Binder variants against a PVC group transposase IS200-like domain-containing protein

The target is the transposase IS200-like domain-containing protein from the PVC group, possibly one domain of it.

Target sequence: MKPHPDKPHRLSEIFSYYNPPVYFVTFCTADRKPILSNDSVHQKFCNFSENAIQHGVAIGQYVIMPDHIHCFIRMAPDQTLGTTIRLIKRSLSAAITDPLPHWQPGFFDHLLRHSESYSEKWNYVKNNPVCDGLVRNPDDWPYQGQITEIRY
Starting binder, 75 residues: MIEEVKEKFIENVDELVEDVIKKGYKTEEELMQAFDIFVEKFLEKHGFKDLSFKVQDQIEPELFEIFLKRLEEKQ

Predicted starting complex, target first:
């Protein structure tokens, strides 16, 4: 089934047809300021990410660390990672009361190859709060989750 | 629709300019990020929140130039 160019039916149908790659993405605060791990930022991230579905952007599992965010992203062919990350930062900044600048320019990305395990990358990332001594178990970190299931 | 967004931005940009001056923001990063925060609120307030990501990305360079011009005029 081929999606109509004006309006995709569902994200899962688009991704089955196009089979776009998954990106593992990291972006950081300016000067590593610990301004991200709170309920207001988390809520903005979730609201943005749920709305992004209608724009052809699927955000999967994520971890919001105090000074950076890890997430997995899959996009329709007409979307770019640069625009997506810029718009995420913009949305989150509306919930951040700290003085500017909030963000380091740019982001780091890693395209997941066929031979790489999404679950292996996620296992590494989900343990970051434990490795940083913020919690004892990864499931105790409140600023994490999954917006869209990414099937690899 | 793009011309409507630009016209509304021109009507509202002085709020951003005065905030930037009041807070003493001067670096490129500060000005860009202040602009971004303002644009996020502006699009929501005026009913432009449903613009596609691509359309938002297309209009912003011109809006940023308008902001910088107004900022220069007030200093």
């Amino acid at each position: 089934m081929k999606p109509h160019p004006d309006k995709p039916h569902r994200l899962s149908e688009i991704f089955s047809y196009y089979n776009p790659p998954v990106y593992f993405v990291t972006f950081c605060t300016a000067d590593r300021k610990p301004i991200l791990s709170n309920d207001s930022v988390h809520q903005k991230f979730c609201n943005f990410s749920e709305n992004a579905i209608q724009h052809g952007v699927a955000i999967g599992q994520y971890v919001i660390m105090p000074d950076h965010i890890h997430c997995f992203i899959r996009m329709a062919p007409d979307q770019t990672l640069g625009t997506t990350i810029r718009l995420i930062k913009r949305s989150l900044s509306a919930a951040i009361t700290d003085p500017l600048p909030h963000w380091q320019p740019g982001f780091f990305d890693h395209l997941l190859r066929h031979s790489e395990s999404y679950s292996e990358k996620w296992n590494y990332v989900k343990n970051n709060p434990v490795c940083d001594g913020l919690v004892r178990n990864p499931d105790d970190w409140p600023y994490q989750g999954q917006i869209t299931e990414i099937r690899y | 629709m793009i011309e409507e967004v630009k016209e509304k931005f021109i009507e509202n940009v002085d709020e951003l300019v005065e905030d930037v001056i009041k807070k003493g923001y001067k670096t490129e990063e500060e000005l860009m990020q202040a602009f971004d925060i303002f644009v996020e609120k502006f699009l929501e307030k005026h009913g432009f929140k449903d613009l596609s990501f691509k359309v938002q990305d297309q209009i912003e360079p011109e809006l940023f130039e308008i902001f910088l011009k107004r900022l220069e005029e007030k200093q």

Both the structures and the outcomes below are computed; no binding has been measured.

1. What happens to the starting design, the first lead, with the mutation F53->T? F53 is on the binder's third helix, where its ring lies against the target's F48, A52, H55, V57 and L87.
Result: The variant ranks far worse, and the starting design stays the current lead. T53 keeps only slight contact with the target's Q79 and L87. Threonine is probably too small to cover the nonpolar surface that the phenylalanine covered.

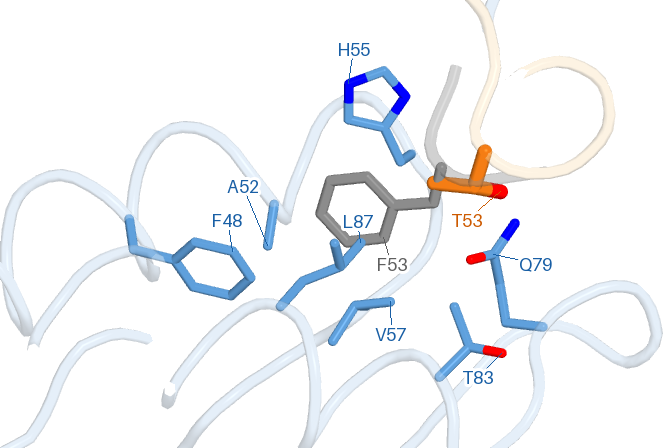
F53->T in close-up, with the old side chain gray, the new one orange and target residues including F48, H55, V57 and L87 in blue. Throughout, dashed lines are the polar contacts of just the one model drawn; the description keeps to bonds found in a majority of the models.

2. How does the starting design respond to three mutations together, I37->W, E40->Y and Q56->D? On the second helix, I37 sits against the target's S93 and L100, while E40 forms a salt bridge with R90. On the third helix, Q56 hydrogen-bonds to that same R90.
Result: This variant is predicted to destabilize the complex severely, so the lead is unchanged. The model finds no dependable placement for the binder, which leaves no new contacts to read. The three changes fail as a group, and nothing here says which one is responsible.

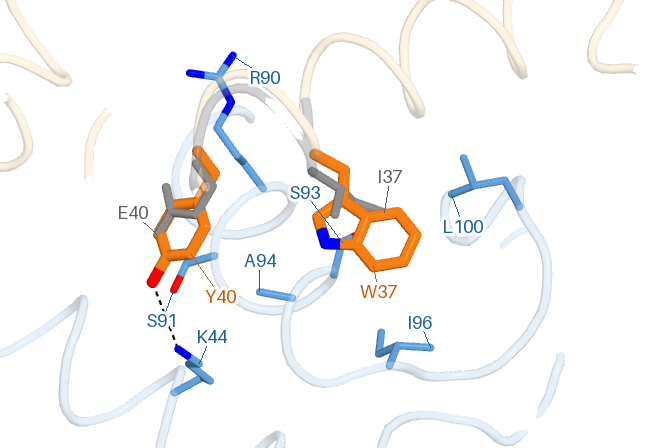
I37->W and E40->Y in close-up, with target residues including K44, R90, S93 and L100.

3. What if the starting design takes E40->Y, F53->Q and E60->D at once? E40 pairs with the target's R90, F53 covers the patch from F48 to L87, and E60, further along the third helix, forms salt bridges with R86 and R90.
Result: The variant comes out ahead in the prediction and becomes the current lead. Y40 hydrogen-bonds to K44 and rests against R90, S91 and A94. Q53 hydrogen-bonds to T84 while still touching L87, and D60 keeps both salt bridges. Q56 loses its hydrogen bond to R90. A likely reason is that the new polar groups find partners while the acid at 60 keeps its charge, though the gain belongs to the set and not to any one mutation.

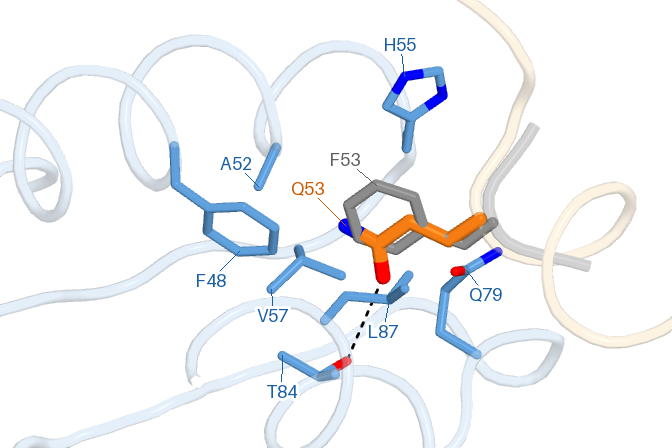
F53->Q in close-up, with target residues including H55, Q79, T84 and L87.

4. Can V5->I and D50->G, made together on the current lead, change the prediction? V5, on the first helix, has no steady contact with the target. D50, in a loop, only grazes the target's N51 and H55.
Result: The pair is predicted to be helpful, and this variant is the new lead. The mutated residues themselves explain little: I5 still has no steady contact, and G50 only brushes H55. Elsewhere, the side chains of Y25 and Q53 now hydrogen-bond to the backbone of L100 and T80 respectively, while Q53 gives up its contact with L87. Why these two changes help remains unclear.

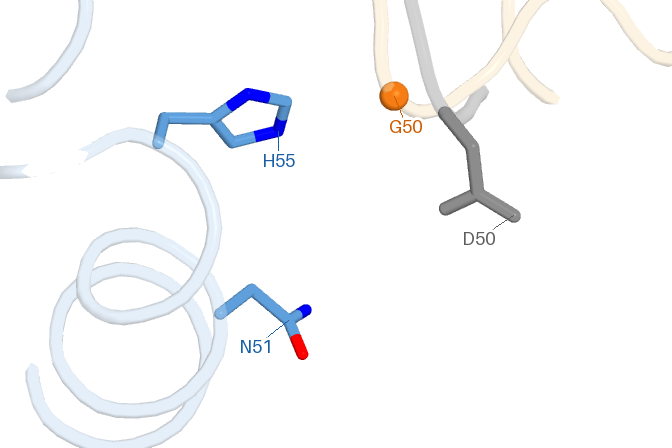
D50->G in close-up, with the target's N51 and H55.

5. What do Y25->I, Q33->T and I37->L do to the current lead? Y25, in a loop, rests on the target's L100 and hydrogen-bonds to its backbone. Q33, on the second helix, touches L100, P101 and W103 and hydrogen-bonds to the backbone of H102 and W103. I37 now contacts S93.
Result: The variant is expected to be a much weaker binder, and the lead stands. No reliable pose emerges, so the separate effects cannot be told apart. One plausible factor is that isoleucine has no polar group with which to replace the tyrosine's hydrogen bond.

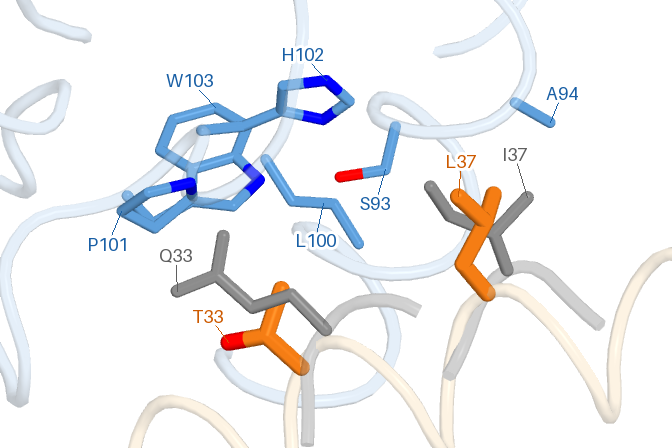
Q33->T and I37->L in close-up, with target residues including S93, L100, H102 and W103.

6. How does the current lead fare with A34->T, D36->F and Q56->E? A34 makes only light contact with the target's L100. D36, also on the second helix, forms a salt bridge with R90, and Q56 now lies against L87.
Result: It falls far behind in the prediction and is not carried forward. The model cannot place this binder with confidence. Losing the negative charge of D36 opposite R90 may contribute, but the three mutations were not separated.

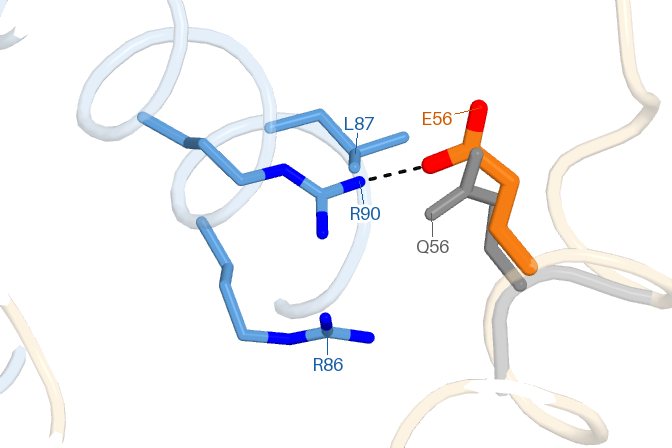
Q56->E in close-up, with the target's R86, L87 and R90.

7. What follows from E30->Q, Q53->E and D57->W in the current lead? E30, on the second helix, rests on the target's L100. Q53 touches Q79 and T83, and its side chain hydrogen-bonds to Q79, T84 and the backbone of T80. D57, one helical turn on, hydrogen-bonds to T83 and forms a salt bridge with R86.
Result: The trio is predicted to be very harmful, and the lead does not change. Q30 stays on L100 and adds a hydrogen bond to its backbone. E53 shifts to H55, touching it and hydrogen-bonding through its own backbone. W57 spreads over V57, Q79, T83 and L87. D36 gains a salt bridge with R86, but D60 loses its own. Tryptophan cannot supply the charge that D57 offered to R86, which may be part of the cost.

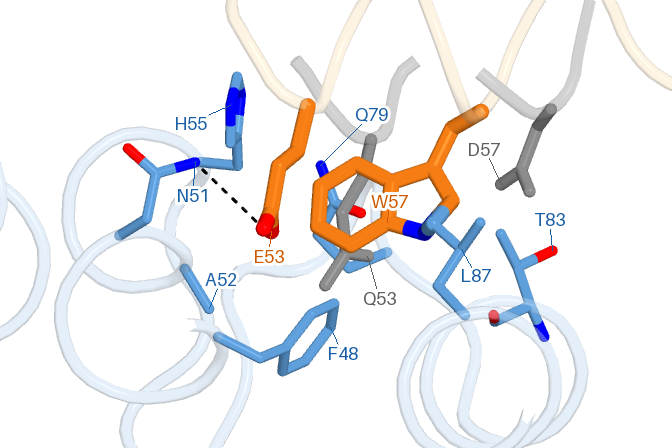
Q53->E and D57->W in close-up, the old binder laid onto the new pose, with target residues including H55, Q79, T83 and L87.

8. What becomes of the current lead with Y25->F, I37->A and Y40->R? Y25 holds L100 by contact and by a hydrogen bond to its backbone, I37 meets S93, and Y40 hydrogen-bonds to K44 while resting against K44, R90, S91 and A94.
Result: The prediction is strongly unfavorable, and the lead is kept. No trustworthy pose is found. Arginine at 40 would bring positive charge towards the target's K44 and R90, a probable source of repulsion, although the other two mutations may matter as well.

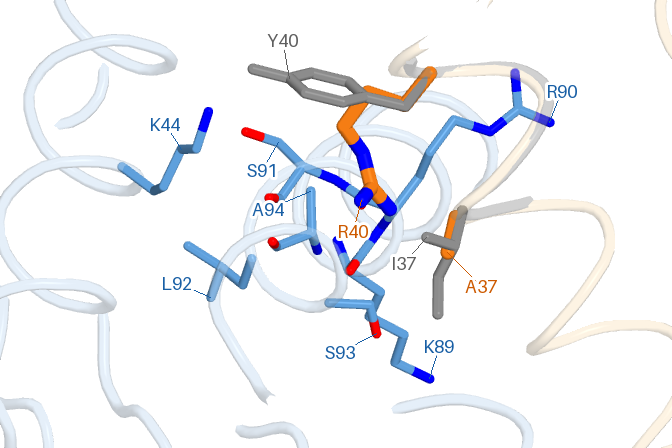
I37->A and Y40->R in close-up, the variant laid onto the earlier design's pose, with target residues including K44, R90, S93 and A94.

9. What does the single mutation Q56->Y do to the current lead? Q56 faces the target from the third helix and lies against L87.
Result: The variant ranks better and takes over as the current lead. Y56 touches the same residue, L87, while D57 keeps its hydrogen bond to T83 but no longer rests against it. The contact list barely moves, so the reason is tentative: an aromatic ring can offer L87 more nonpolar surface than glutamine does.

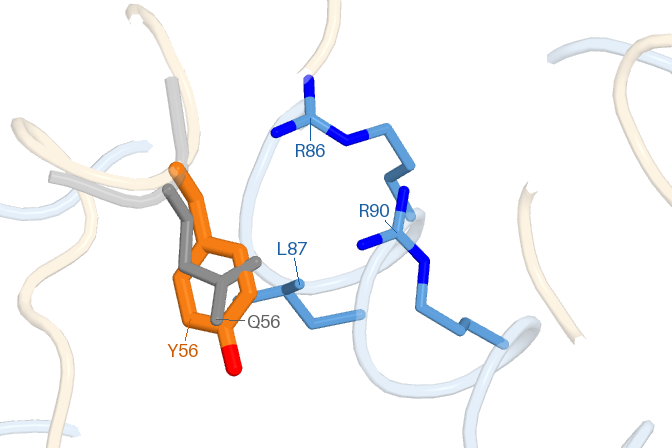
Q56->Y in close-up, with the target's R86, L87 and R90.

10. Does the current lead tolerate Q33->R together with D60->Q? Q33 touches L100, P101 and W103 and hydrogen-bonds to the backbone of H102 and W103. D60 forms salt bridges with R86 and R90.
Result: This pair is predicted to destabilize the complex badly, and it is dropped. The binder has no settled position in the model. Glutamine at 60 carries no charge to pair with the two arginines, which probably hurts, but the arginine at 33 could be just as much to blame.

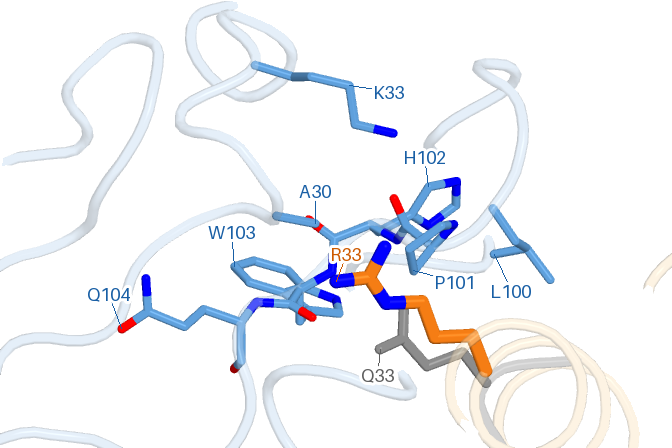
Q33->R in close-up, the variant laid onto the earlier design's pose, with target residues including K33, L100, H102 and W103.

11. What if two tyrosines enter the second helix of the current lead, through E29->Y and F35->Y? E29 rests against the target's P101, and F35 has only slight contact with R90.
Result: The variant comes out far behind, so the lead remains. The binder now sits differently on the target. Y29 reaches F48, A52, H55 and L87 and hydrogen-bonds to Q79, while Y35 lies against R90. These new contacts look reasonable one by one; the likeliest cost is the arrangement given up when the pose changed.

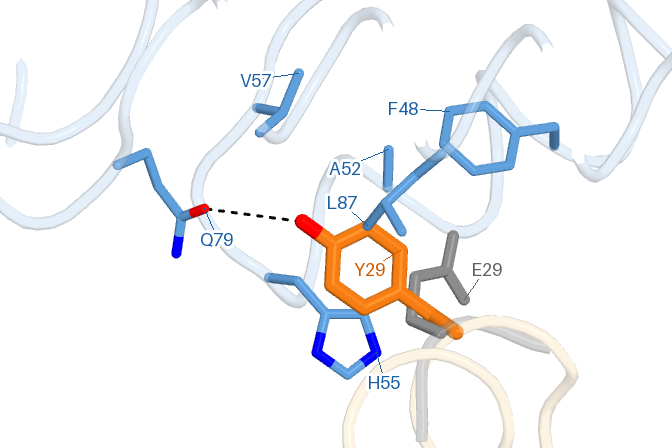
E29->Y in close-up, the old binder laid onto the new pose, with target residues including F48, H55, Q79 and L87.

12. How do D36->Q and Q53->T act together on the current lead? D36 forms a salt bridge with R90. Q53 hydrogen-bonds to Q79, T84 and the backbone of T80, and also touches Q79 and T83.
Result: The double variant is expected to be a far weaker binder, and the lead holds. Q36 hydrogen-bonds to R90 and touches R86 as well, but has no charge to offer. T53 reaches only T83, while D57 regains contact with that residue. The shorter side chain at 53 probably explains the lost hydrogen bonds there, though how the two mutations share the penalty is unknown.

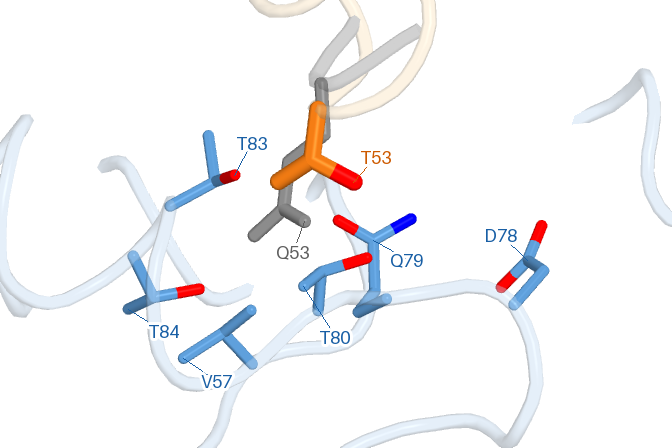
Q53->T in close-up, with target residues including Q79, T80, T83 and T84.

13. Can tryptophan stand in for tyrosine in the current lead, by the mutation Y25->W? Y25 rests on L100 from its loop and hydrogen-bonds to that residue's backbone.
Result: The swap is predicted to be harmless, ranking about level with the lead, which is kept. W25 still lies against L100 but without the hydrogen bond, and Q33 loses its own contact with L100. The larger aromatic surface may roughly offset what is lost.

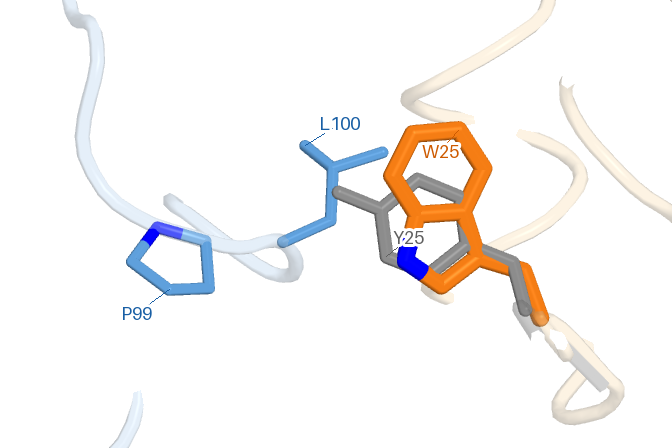
Y25->W in close-up, with the target's P99 and L100.

14. What do I37->E, L51->Y and Y56->R do together in the current lead? I37 touches S93, L51 sits in a loop with faint contact to H55, and Y56 lies against L87.
Result: The variant ranks far worse and is set aside. The model gives no pose worth trusting. Arginine at 56 would stand close to the target's R90, so like charges may repel, but this result alone cannot single it out.

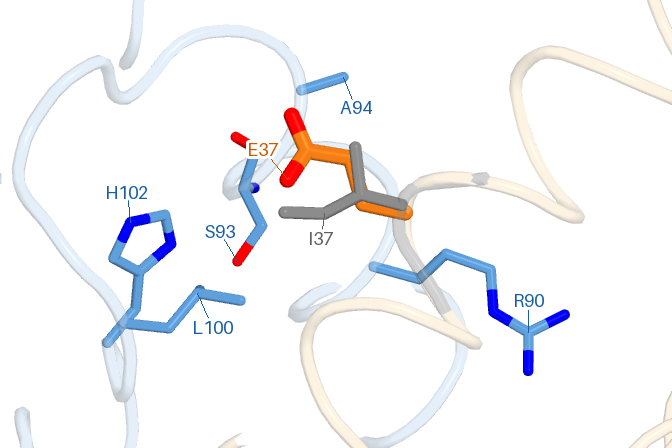
I37->E in close-up, the variant laid onto the earlier design's pose, with target residues including R90, S93, L100 and H102.

15. And Y56->R as the only mutation in the current lead? The tyrosine it replaces lies against L87, with R90 nearby.
Result: It is predicted to be very harmful by itself, and the lead stays. R56 loses the contact with L87 and places its positive charge close to R90. Repulsion between the two is the likely reason, and it could also account for much of the preceding failure.

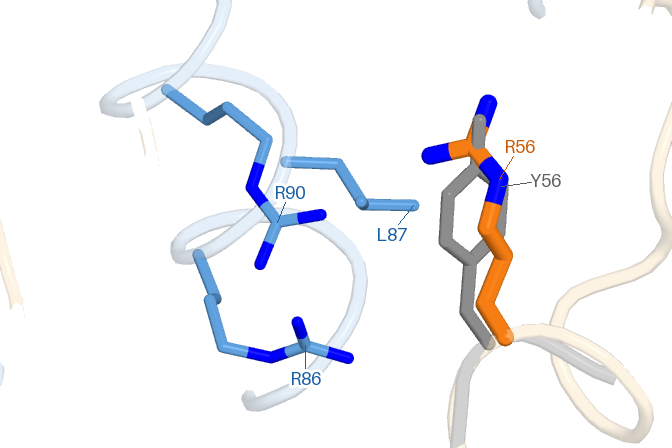
Y56->R in close-up, with the target's R86, L87 and R90.

16. What does Q33->N, which shortens the side chain but keeps its amide, do to the current lead? Q33 touches L100, P101 and W103 and hydrogen-bonds to the backbone of H102 and W103.
Result: This one mutation is predicted to destabilize the complex greatly, and the lead is retained. No confident placement survives. Asparagine has the same polar group on a shorter chain, so it probably cannot reach what glutamine reaches.

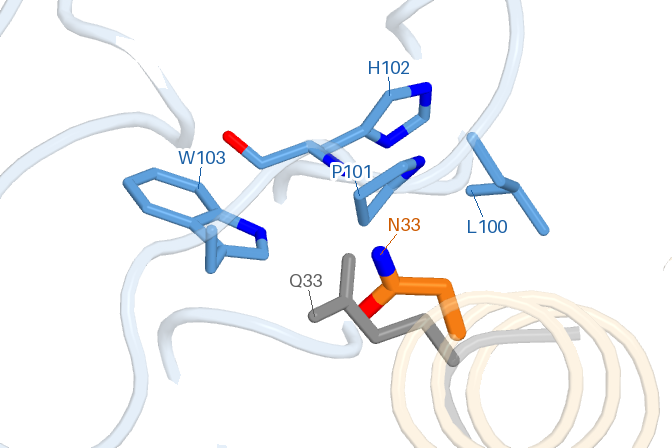
Q33->N in close-up, the variant laid onto the earlier design's pose, with the target's L100, P101, H102 and W103.

The overall best is therefore the variant from question 9, which carries V5->I, E40->Y, D50->G, F53->Q, Q56->Y and E60->D. It ranks far better than the starting design in the prediction.

Final binder: MIEEIKEKFIENVDELVEDVIKKGYKTEEELMQAFDIFVYKFLEKHGFKGLSQKVYDQIDPELFEIFLKRLEEKQ

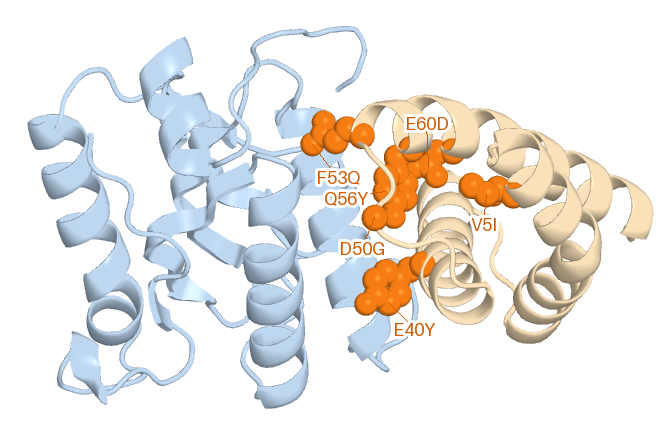
The whole final complex, with the target pale blue, the binder pale orange and the side chains that differ from the start shown as orange spheres.

What does this target want from a binder? The predictions favor an acidic face towards R86 and R90, built from D36, D57 and D60. Every variant that removed one of these charges fell far behind, though always alongside other mutations. At 60, either glutamate or aspartate appears in a leading design.

Position 56 favors an aromatic side chain against L87. Tyrosine helps there and arginine does great harm, each shown by a single mutation. Positive charge near R90 is best avoided.

Position 33 favors glutamine, long enough to meet the loop from L100 to W103. Asparagine fails by itself; threonine and arginine fail in company. At 25, a large aromatic on L100 suits the model, with tyrosine and tryptophan about equal.

Position 53 needs reach. Glutamine sits in the best design, while threonine fares badly both alone and in a pair. Tyrosine at 40 makes good contacts around K44 and R90, but its own share of the gain is unproven. Isoleucine at 37 is the safe choice, since every variant that replaced it failed, always with other changes present.

Finally, new contacts are not enough in themselves: the tyrosines at 29 and 35 found partners, yet the pose moved and the prediction dropped sharply.